Interviewer: The target is the large ribosomal subunit protein bL28 from Phenylobacterium zucineum, and the binder is a small designed protein.
Target sequence: MSRRCEITGVGPMVGHNVSHSNIKTKRRFMPNLTKVTVLSDALGQNVTLRVTNAALRTVDAKGGLDAVLLKARDEVLSPRALKIKRQIKAKLAEQPAA
Starting binder: SRPERDELAADIKLLIIELAIDYGIDDELFRLLLNIARAAEDNEDDDIIADSFQAVLDYLAENGEDRELARALRRIARRFGIPVD

The predicted pose of the binder on its target:
Amino acid sequence: MSRRCEITGVGPMVGHNVSHSNIKTKRRFMPNLTKVTVLSDALGQNVTLRVTNAALRTVDAKGGLDAVLLKARDEVLSPRALKIKRQIKAKLAEQPAA
Amino acid sequence: SRPERDELAADIKLLIIELAIDYGIDDELFRLLLNIARAAEDNEDDDIIADSFQAVLDYLAENGEDRELARALRRIARRFGIPVD
Repeated sequence: MSRRCEITGVGPMVGHNVSHSNIKTKRRFMPNLTKVTVLSDALGQNVTLRVTNAALRTVDAKGGLDAVLLKARDEVLSPRALKIKRQIKAKLAEQPAA
Repeated sequence: SRPERDELAADIKLLIIELAIDYGIDDELFRLLLNIARAAEDNEDDDIIADSFQAVLDYLAENGEDRELARALRRIARRFGIPVD
């Protein structure tokens, strides 16, 4: 989905689930996503993400993108965030702190 | 309240992430919290979402008080108009 927070995966696809596929009848509203570029120390490069401001504040408060992705449960991460997490893990395994 | 359920779900998922970083999170607390986020994403009725919040609050009362987490949950519920005790 193109309009989702790229950390949590949450986006504007909500409906009463007791109806069949009636989620499209709601007045959908784009989440407050900001396109931000954050540095990944492990990857040695900037990563550009569309995220809510709340997600960005959490990244800033909890020590940066790498710390958040490495500590988060996979089930709460968007597919893009999980891919970045795997890249970070692979990079760290390839070049351990030394 | 109903069109903003994706914000509720995002707030709960960010809370889960913060708990995992700050304290670690046991599997049952994780599942109960995730139930709130999923009910919000599915746009369930307010009473169903309130039951999901209350399940976490009951779990916290039974398994060691975390007053900061309980307060954060009540603040989130109040912001989105979800009645909880």
Everything said here about structure and binding rests on computed predictions, not on measurements. Round one is L14N, in the binder's first helix. What does it do?

Designer: L14N is predicted to impair binding, so the starting design remains the running best. L14 packs on the target's T8, A54 and A55. With N14 the model settles on no reliable placement, so there are no new contacts to read. A likely reason is polarity: an amide suits the two alanines less well than a greasy side chain does.

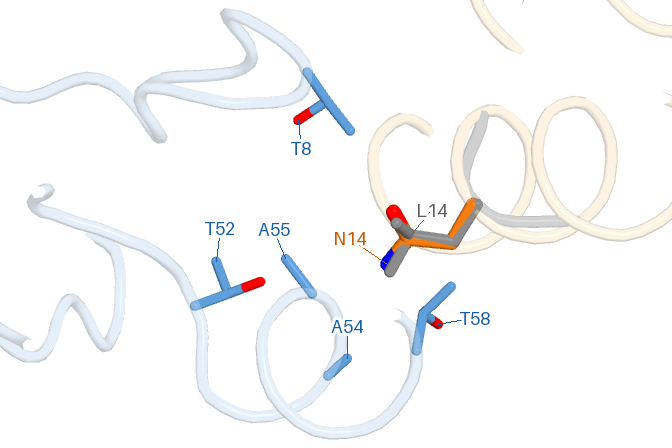
L14N, with the variant laid onto the earlier design's pose: old side chain gray, new one orange, and target residues including T8, A54 and A55 blue. Here and below, any dashes link polar atoms that lie close in one sampled model; a bond that most other predictions lack is treated as absent in the text.

Interviewer: The next substitution is at the same place, L14Y. How does a large aromatic fare?

Designer: It is inferior to the starting design by the score, and L14 stays. Again the complex can't be placed with confidence, so whatever Y14 might touch is unknown. Tyrosine is bulkier than leucine and carries a hydroxyl, and either feature may be unwelcome beside T8, A54 and A55.

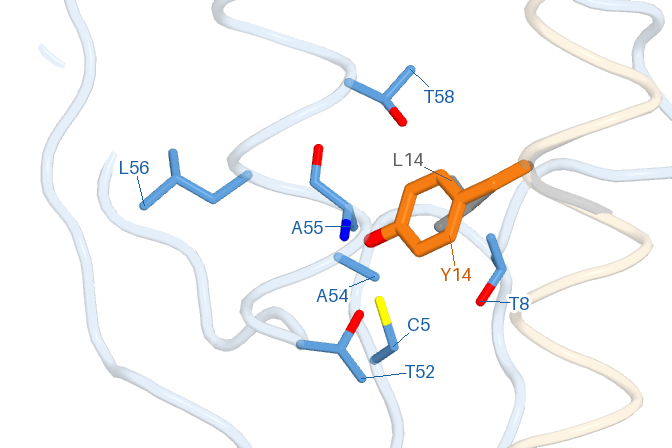
L14Y, with the variant laid onto the earlier design's pose, near the target's T8, A54 and A55.

Interviewer: Round three moves to the binder's second helix, with F30Y. What is the result?

Designer: F30Y is predicted to impair binding, and F30 is kept. The phenylalanine packs on the target's R73, E75 and V76. Tyrosine keeps the ring but adds a hydroxyl, and the predicted pose loses its reliability. The added polar group is probably what this spot tolerates poorly, since the ring itself is still there.

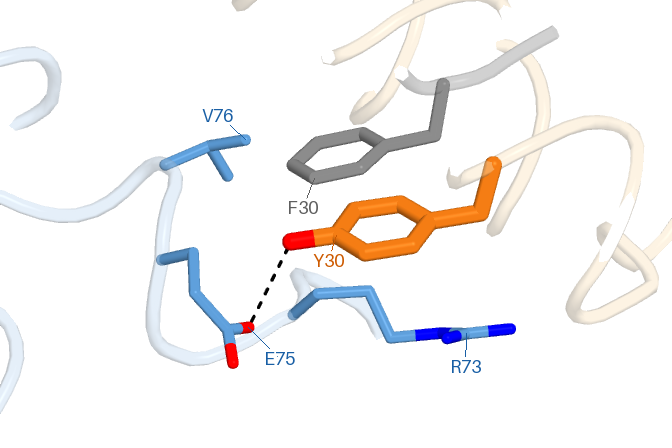
F30Y beside the target's R73, E75 and V76.

Interviewer: Back to the first helix for I17N. What happens there?

Designer: By the score, I17N is inferior, and the running best is still the starting design. I17 packs on the target's A72 and V76, both nonpolar. Asparagine offers them a polar amide instead, which plausibly costs the greasy contact. No trustworthy pose comes back, so the loss can't be traced contact by contact.

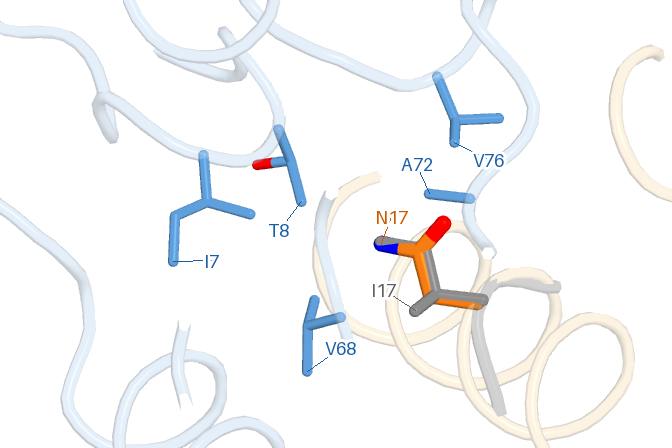
I17N, with the variant laid onto the earlier design's pose, near the target's A72 and V76.

Interviewer: A40K comes next, in the second helix. Does a residue out there matter?

Designer: It seems to: A40K is predicted to impair binding and is not kept. Yet A40 has no steady contact with the target, and the K40 model isn't placed confidently either. The contacts therefore give no explanation for the drop.

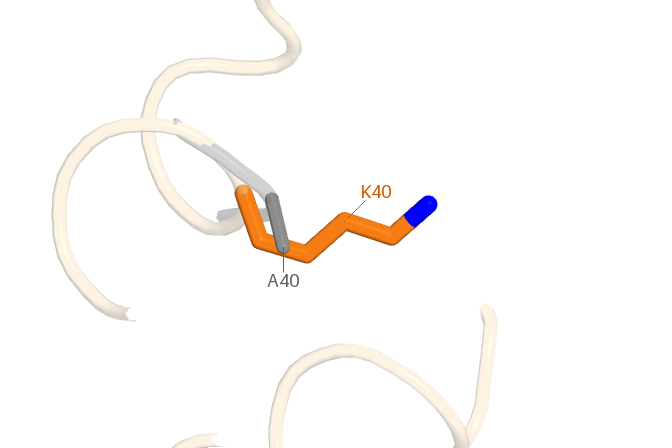
A40K, with the variant laid onto the earlier design's pose and no target residue close enough to be drawn.

Interviewer: Round six is I21V, a trim of one carbon in the first helix. Better, worse or level?

Designer: Better. I21V is predicted to improve binding, and it is carried forward as the new running best. I21 packs on the target's K62, V68 and K71; V21 keeps the two lysines and gives up V68. Since a contact is lost rather than gained, the list doesn't explain the improvement. Perhaps the smaller side chain simply fits more easily.

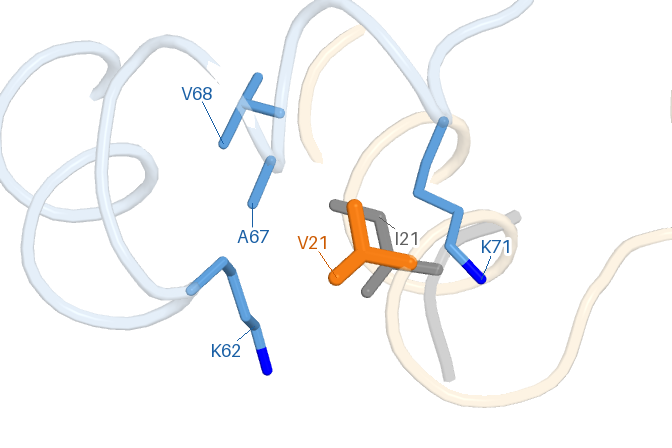
I21V beside the target's K62, V68 and K71.

Interviewer: With V21 in place, the neighbouring residue changes: D22L. What follows?

Designer: A large loss. D22L is far inferior to the running best by the score, and D22 stays. The aspartate forms a salt bridge with the target's K62 and packs on it. Leucine has no charge to pair with that lysine, which is a sensible reason for the damage, and the model no longer gives a dependable pose.

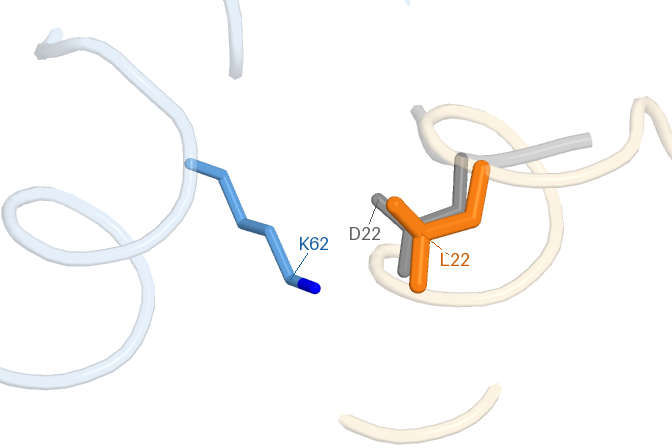
D22L, with the variant laid onto the earlier design's pose, beside the target's K62.

Interviewer: Now D6L, near the start of the first helix. The swap is again acid for leucine. Same story?

Designer: No, the opposite. D6L is predicted to improve binding and becomes the running best, alongside V21. D6 packs on the target's M13, with no charged partner recorded. L6 packs on V10 and G11 instead. A nonpolar side chain is a more natural neighbour for that valine than an acid is, so the same kind of swap can have opposite effects depending on what the target offers.

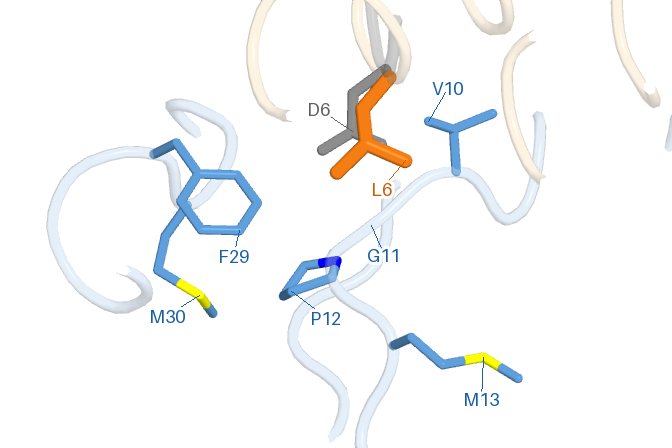
D6L beside the target's V10, G11 and M13.

Interviewer: F30 returns in round nine, this time as F30M. What does the model say?

Designer: It is predicted to impair binding by a wide margin, so F30 remains. F30 packs on R73, E75 and V76 of the target, while M30 gets no confident placement. Methionine is nonpolar but has no ring. Set beside F30Y, this suggests that neither greasiness alone nor a ring alone is enough here.

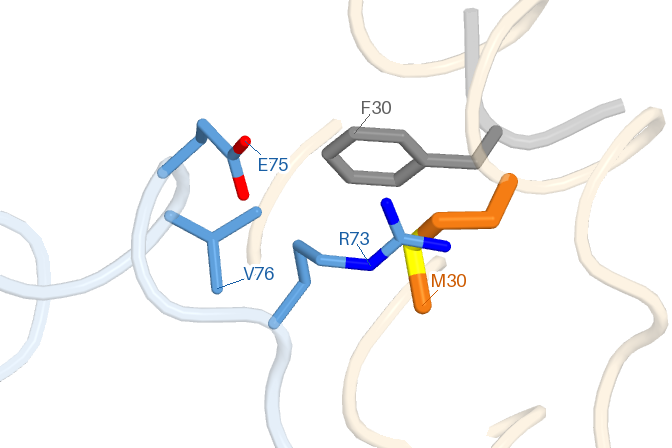
F30M beside the target's R73, E75 and V76.

Interviewer: L14 is up again, with the gentlest change so far, L14I. Does it pass?

Designer: It doesn't; L14I is far inferior to the running best by the score. The puzzle is that I14 still packs on the target's T8, A54 and A55, exactly as L14 does. The contacts can't account for the result. Isoleucine is the same size as leucine but branches differently, so shape may be the issue.

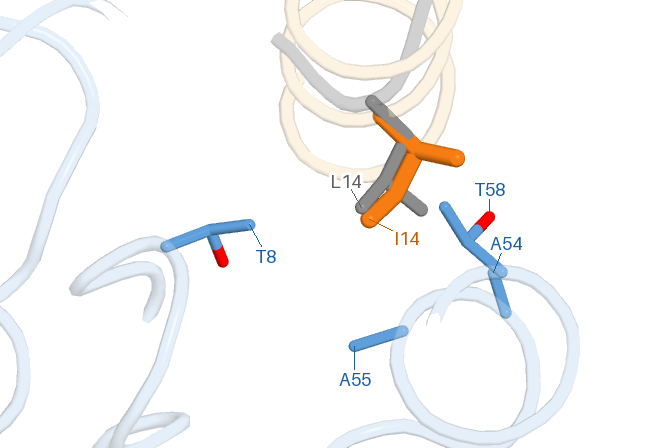
L14I beside the target's T8, A54 and A55.

Interviewer: And proline at that position, L14P?

Designer: L14P is predicted to impair binding severely, and L14 is retained. The contacts with T8, A54 and A55 can't be confirmed, because the model finds no convincing pose. Proline tends to disrupt helices, and position 14 lies within one, so the helix itself may suffer.

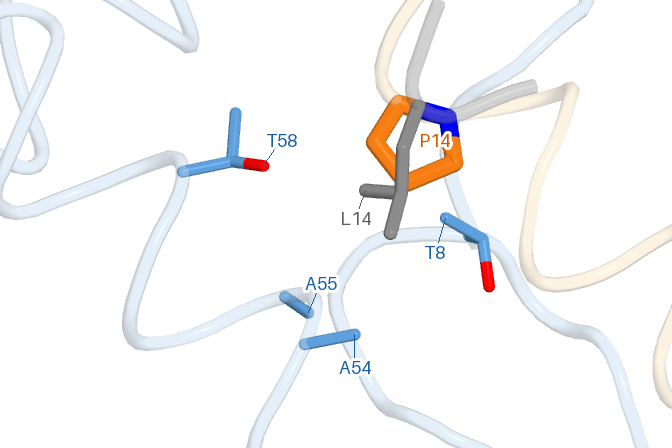
L14P, with the variant laid onto the earlier design's pose, near the target's T8, A54 and A55.

Interviewer: Round twelve is A10H, still in the first helix. What does histidine do in place of a small alanine?

Designer: It is far superior by the score, and A10H joins L6 and V21 in the running best. A10 packs only on the target's V10. H10 packs on C5, T8, V10, M30 and T52, and hydrogen-bonds to T8 and T52. The likely reason is that a larger, polar aromatic ring can both fill space and satisfy the two threonines, which a methyl group can't do.

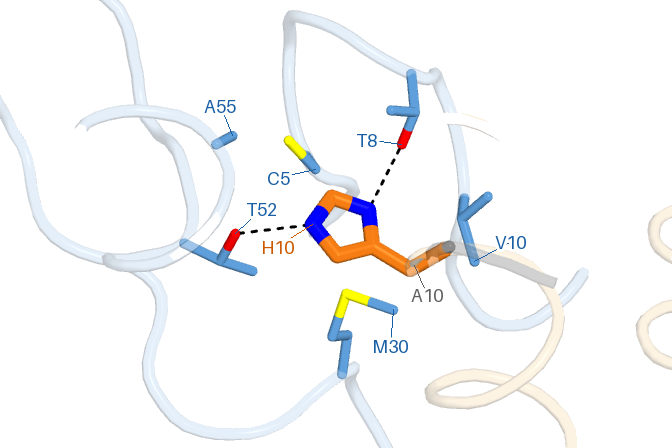
A10H beside the target's C5, T8, V10, M30 and T52.

Interviewer: Next is D26P, in the loop between the binder's first two helices. Any effect?

Designer: Hardly any: D26P is level with the running best, so it isn't adopted. Both D26 and P26 make only marginal contact with the target's R73. The neighbouring I25 stops packing on R73, yet the overall prediction hardly moves, which suggests that this particular contact carries little weight.

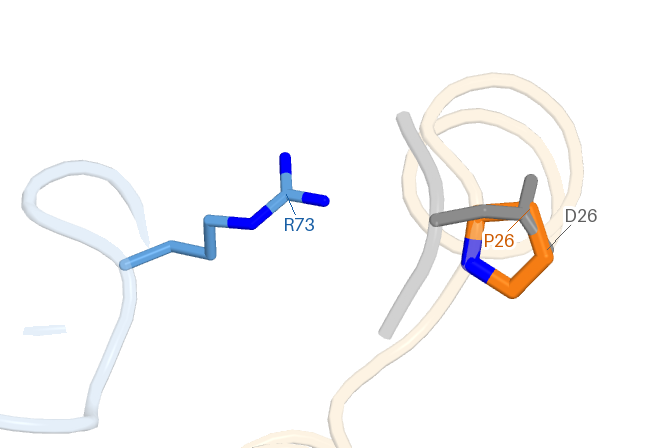
D26P beside the target's R73.

Interviewer: R2D reverses a charge near the binder's start. Where does that land?

Designer: Also on a par with the running best, which stays unchanged. R2 only grazes the target's M13, and D2 has no steady contact at all. With so little touching the target to begin with, a small effect is unsurprising.

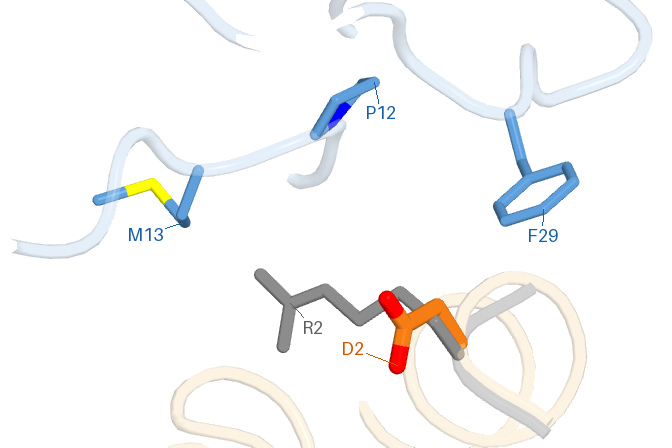
R2D near the target's P12, M13 and F29.

Interviewer: Round fifteen repeats L14P, now with H10 present. Does the new background change the answer?

Designer: It doesn't. L14P is again predicted to impair binding by a large margin, and L14 stays. As before, no pose is reliable enough to show what replaces the packing on T8, A54 and A55. The stronger predicted interface around H10 doesn't rescue a proline in this helix.

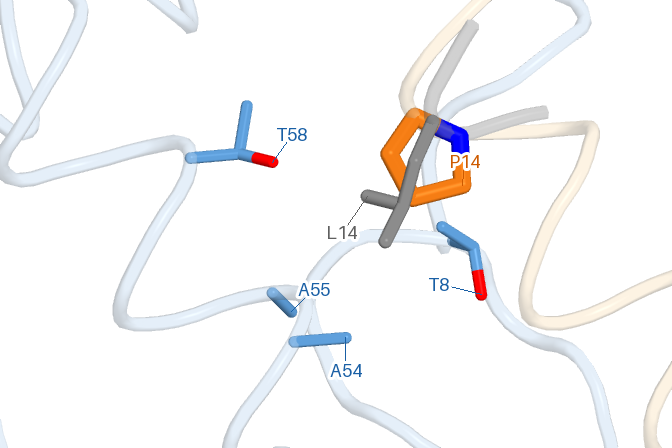
L14P in the background carrying H10, with the variant laid onto the earlier design's pose, near the target's T8, A54 and A55.

Interviewer: V21I restores the original isoleucine. Is valine still preferred?

Designer: Yes: V21I is inferior to the running best by the score, so V21 is kept. I21 regains the target's V68 while holding K62 and K71, but I25 loses its packing on R73. D26P loses that same contact at no real cost, so it is a doubtful explanation. What stands is that valine wins in both directions, perhaps because it is smaller.

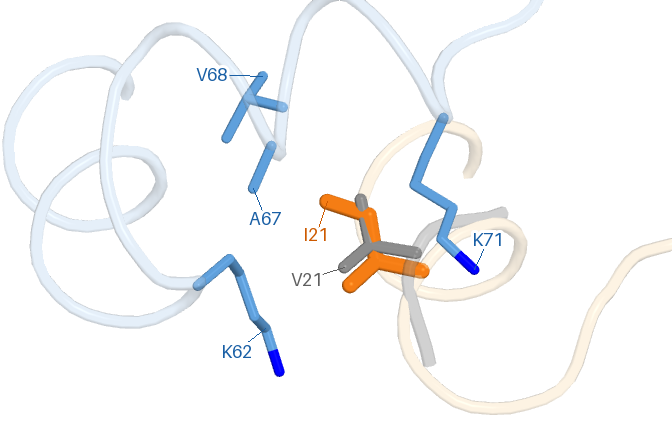
V21I beside the target's K62, V68 and K71.

Interviewer: N43D puts an acid in a binder loop. What changes?

Designer: Nothing of note; N43D matches the running best and is not taken up. Neither N43 nor D43 has a steady contact with the target, which fits the flat result.

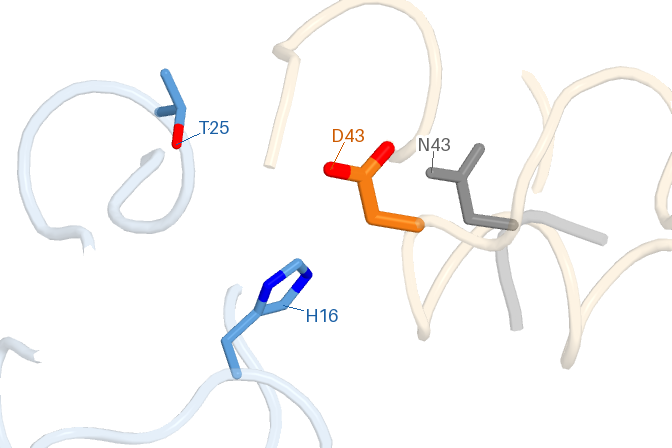
N43D, with the target's H16 and T25 drawn.

Interviewer: Then E18L, in the first helix. How does it score?

Designer: E18L is predicted to impair binding badly, and E18 remains. The glutamate hydrogen-bonds to the target's T58 and packs on T58 and K62. Leucine can't make that hydrogen bond and brings no negative charge near the lysine, a plausible reason for the loss. The L18 model has no dependable pose.

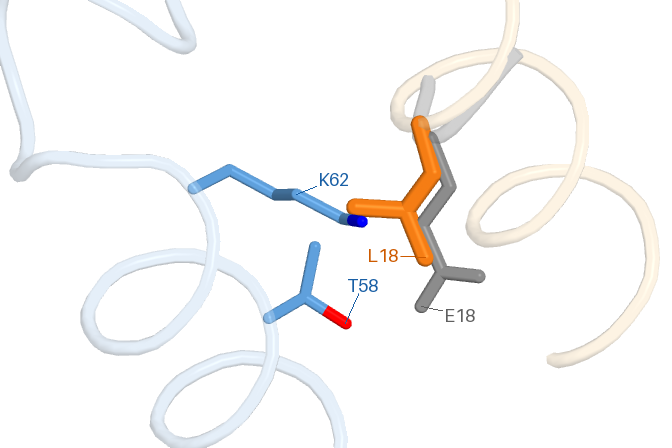
E18L, with the variant laid onto the earlier design's pose, beside the target's T58 and K62.

Interviewer: That is the last round. Which design finishes as the best?

Designer: The one carrying D6L, A10H and I21V, predicted to be far superior to the starting design.
Final binder: SRPERLELAHDIKLLIIELAVDYGIDDELFRLLLNIARAAEDNEDDDIIADSFQAVLDYLAENGEDRELARALRRIARRFGIPVD

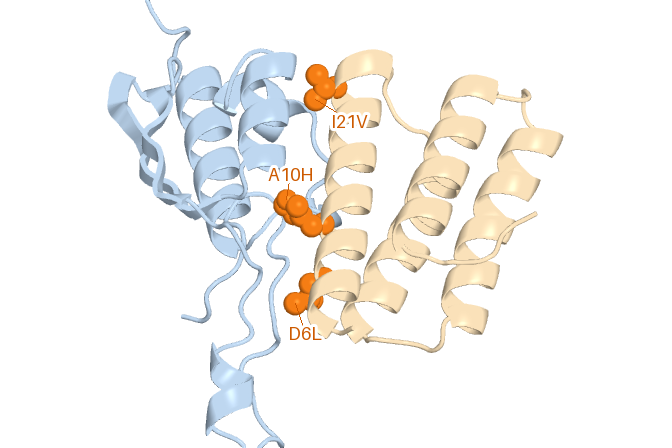
The whole final complex, target pale blue and binder pale orange, with the side chains that differ from the start as orange spheres.

Interviewer: So what does this target want from a binder?

Designer: The predictions favor a first helix that carries most of the interface, with F30 from the second helix adding to it. Position 14 wants leucine: polar, aromatic, proline and even isoleucine replacements all do worse beside T8, A54 and A55. Position 17 favors a nonpolar side chain against A72 and V76, though only asparagine is tested there. Position 30 wants phenylalanine, greasy and aromatic at once.

Interviewer: And the charged and polar places?

Designer: Near K62, keep the acids: D22 for its salt bridge, E18 for its hydrogen bond to T58. Leucine fails badly at both. Position 10 rewards histidine, which reaches the threonines T8 and T52, while position 6 prefers leucine to aspartate near V10 and G11. At position 21, valine beats isoleucine, though the contacts don't say why.

Interviewer: What should a designer avoid?

Designer: Avoid proline inside the first helix at position 14, uncharged replacements for the acids facing K62, and polar groups where the target is greasy. Positions 2, 26 and 43 look tolerant of the single changes tried. Lack of contact is no guarantee of safety, though: A40K touches nothing steadily and is still predicted to hurt.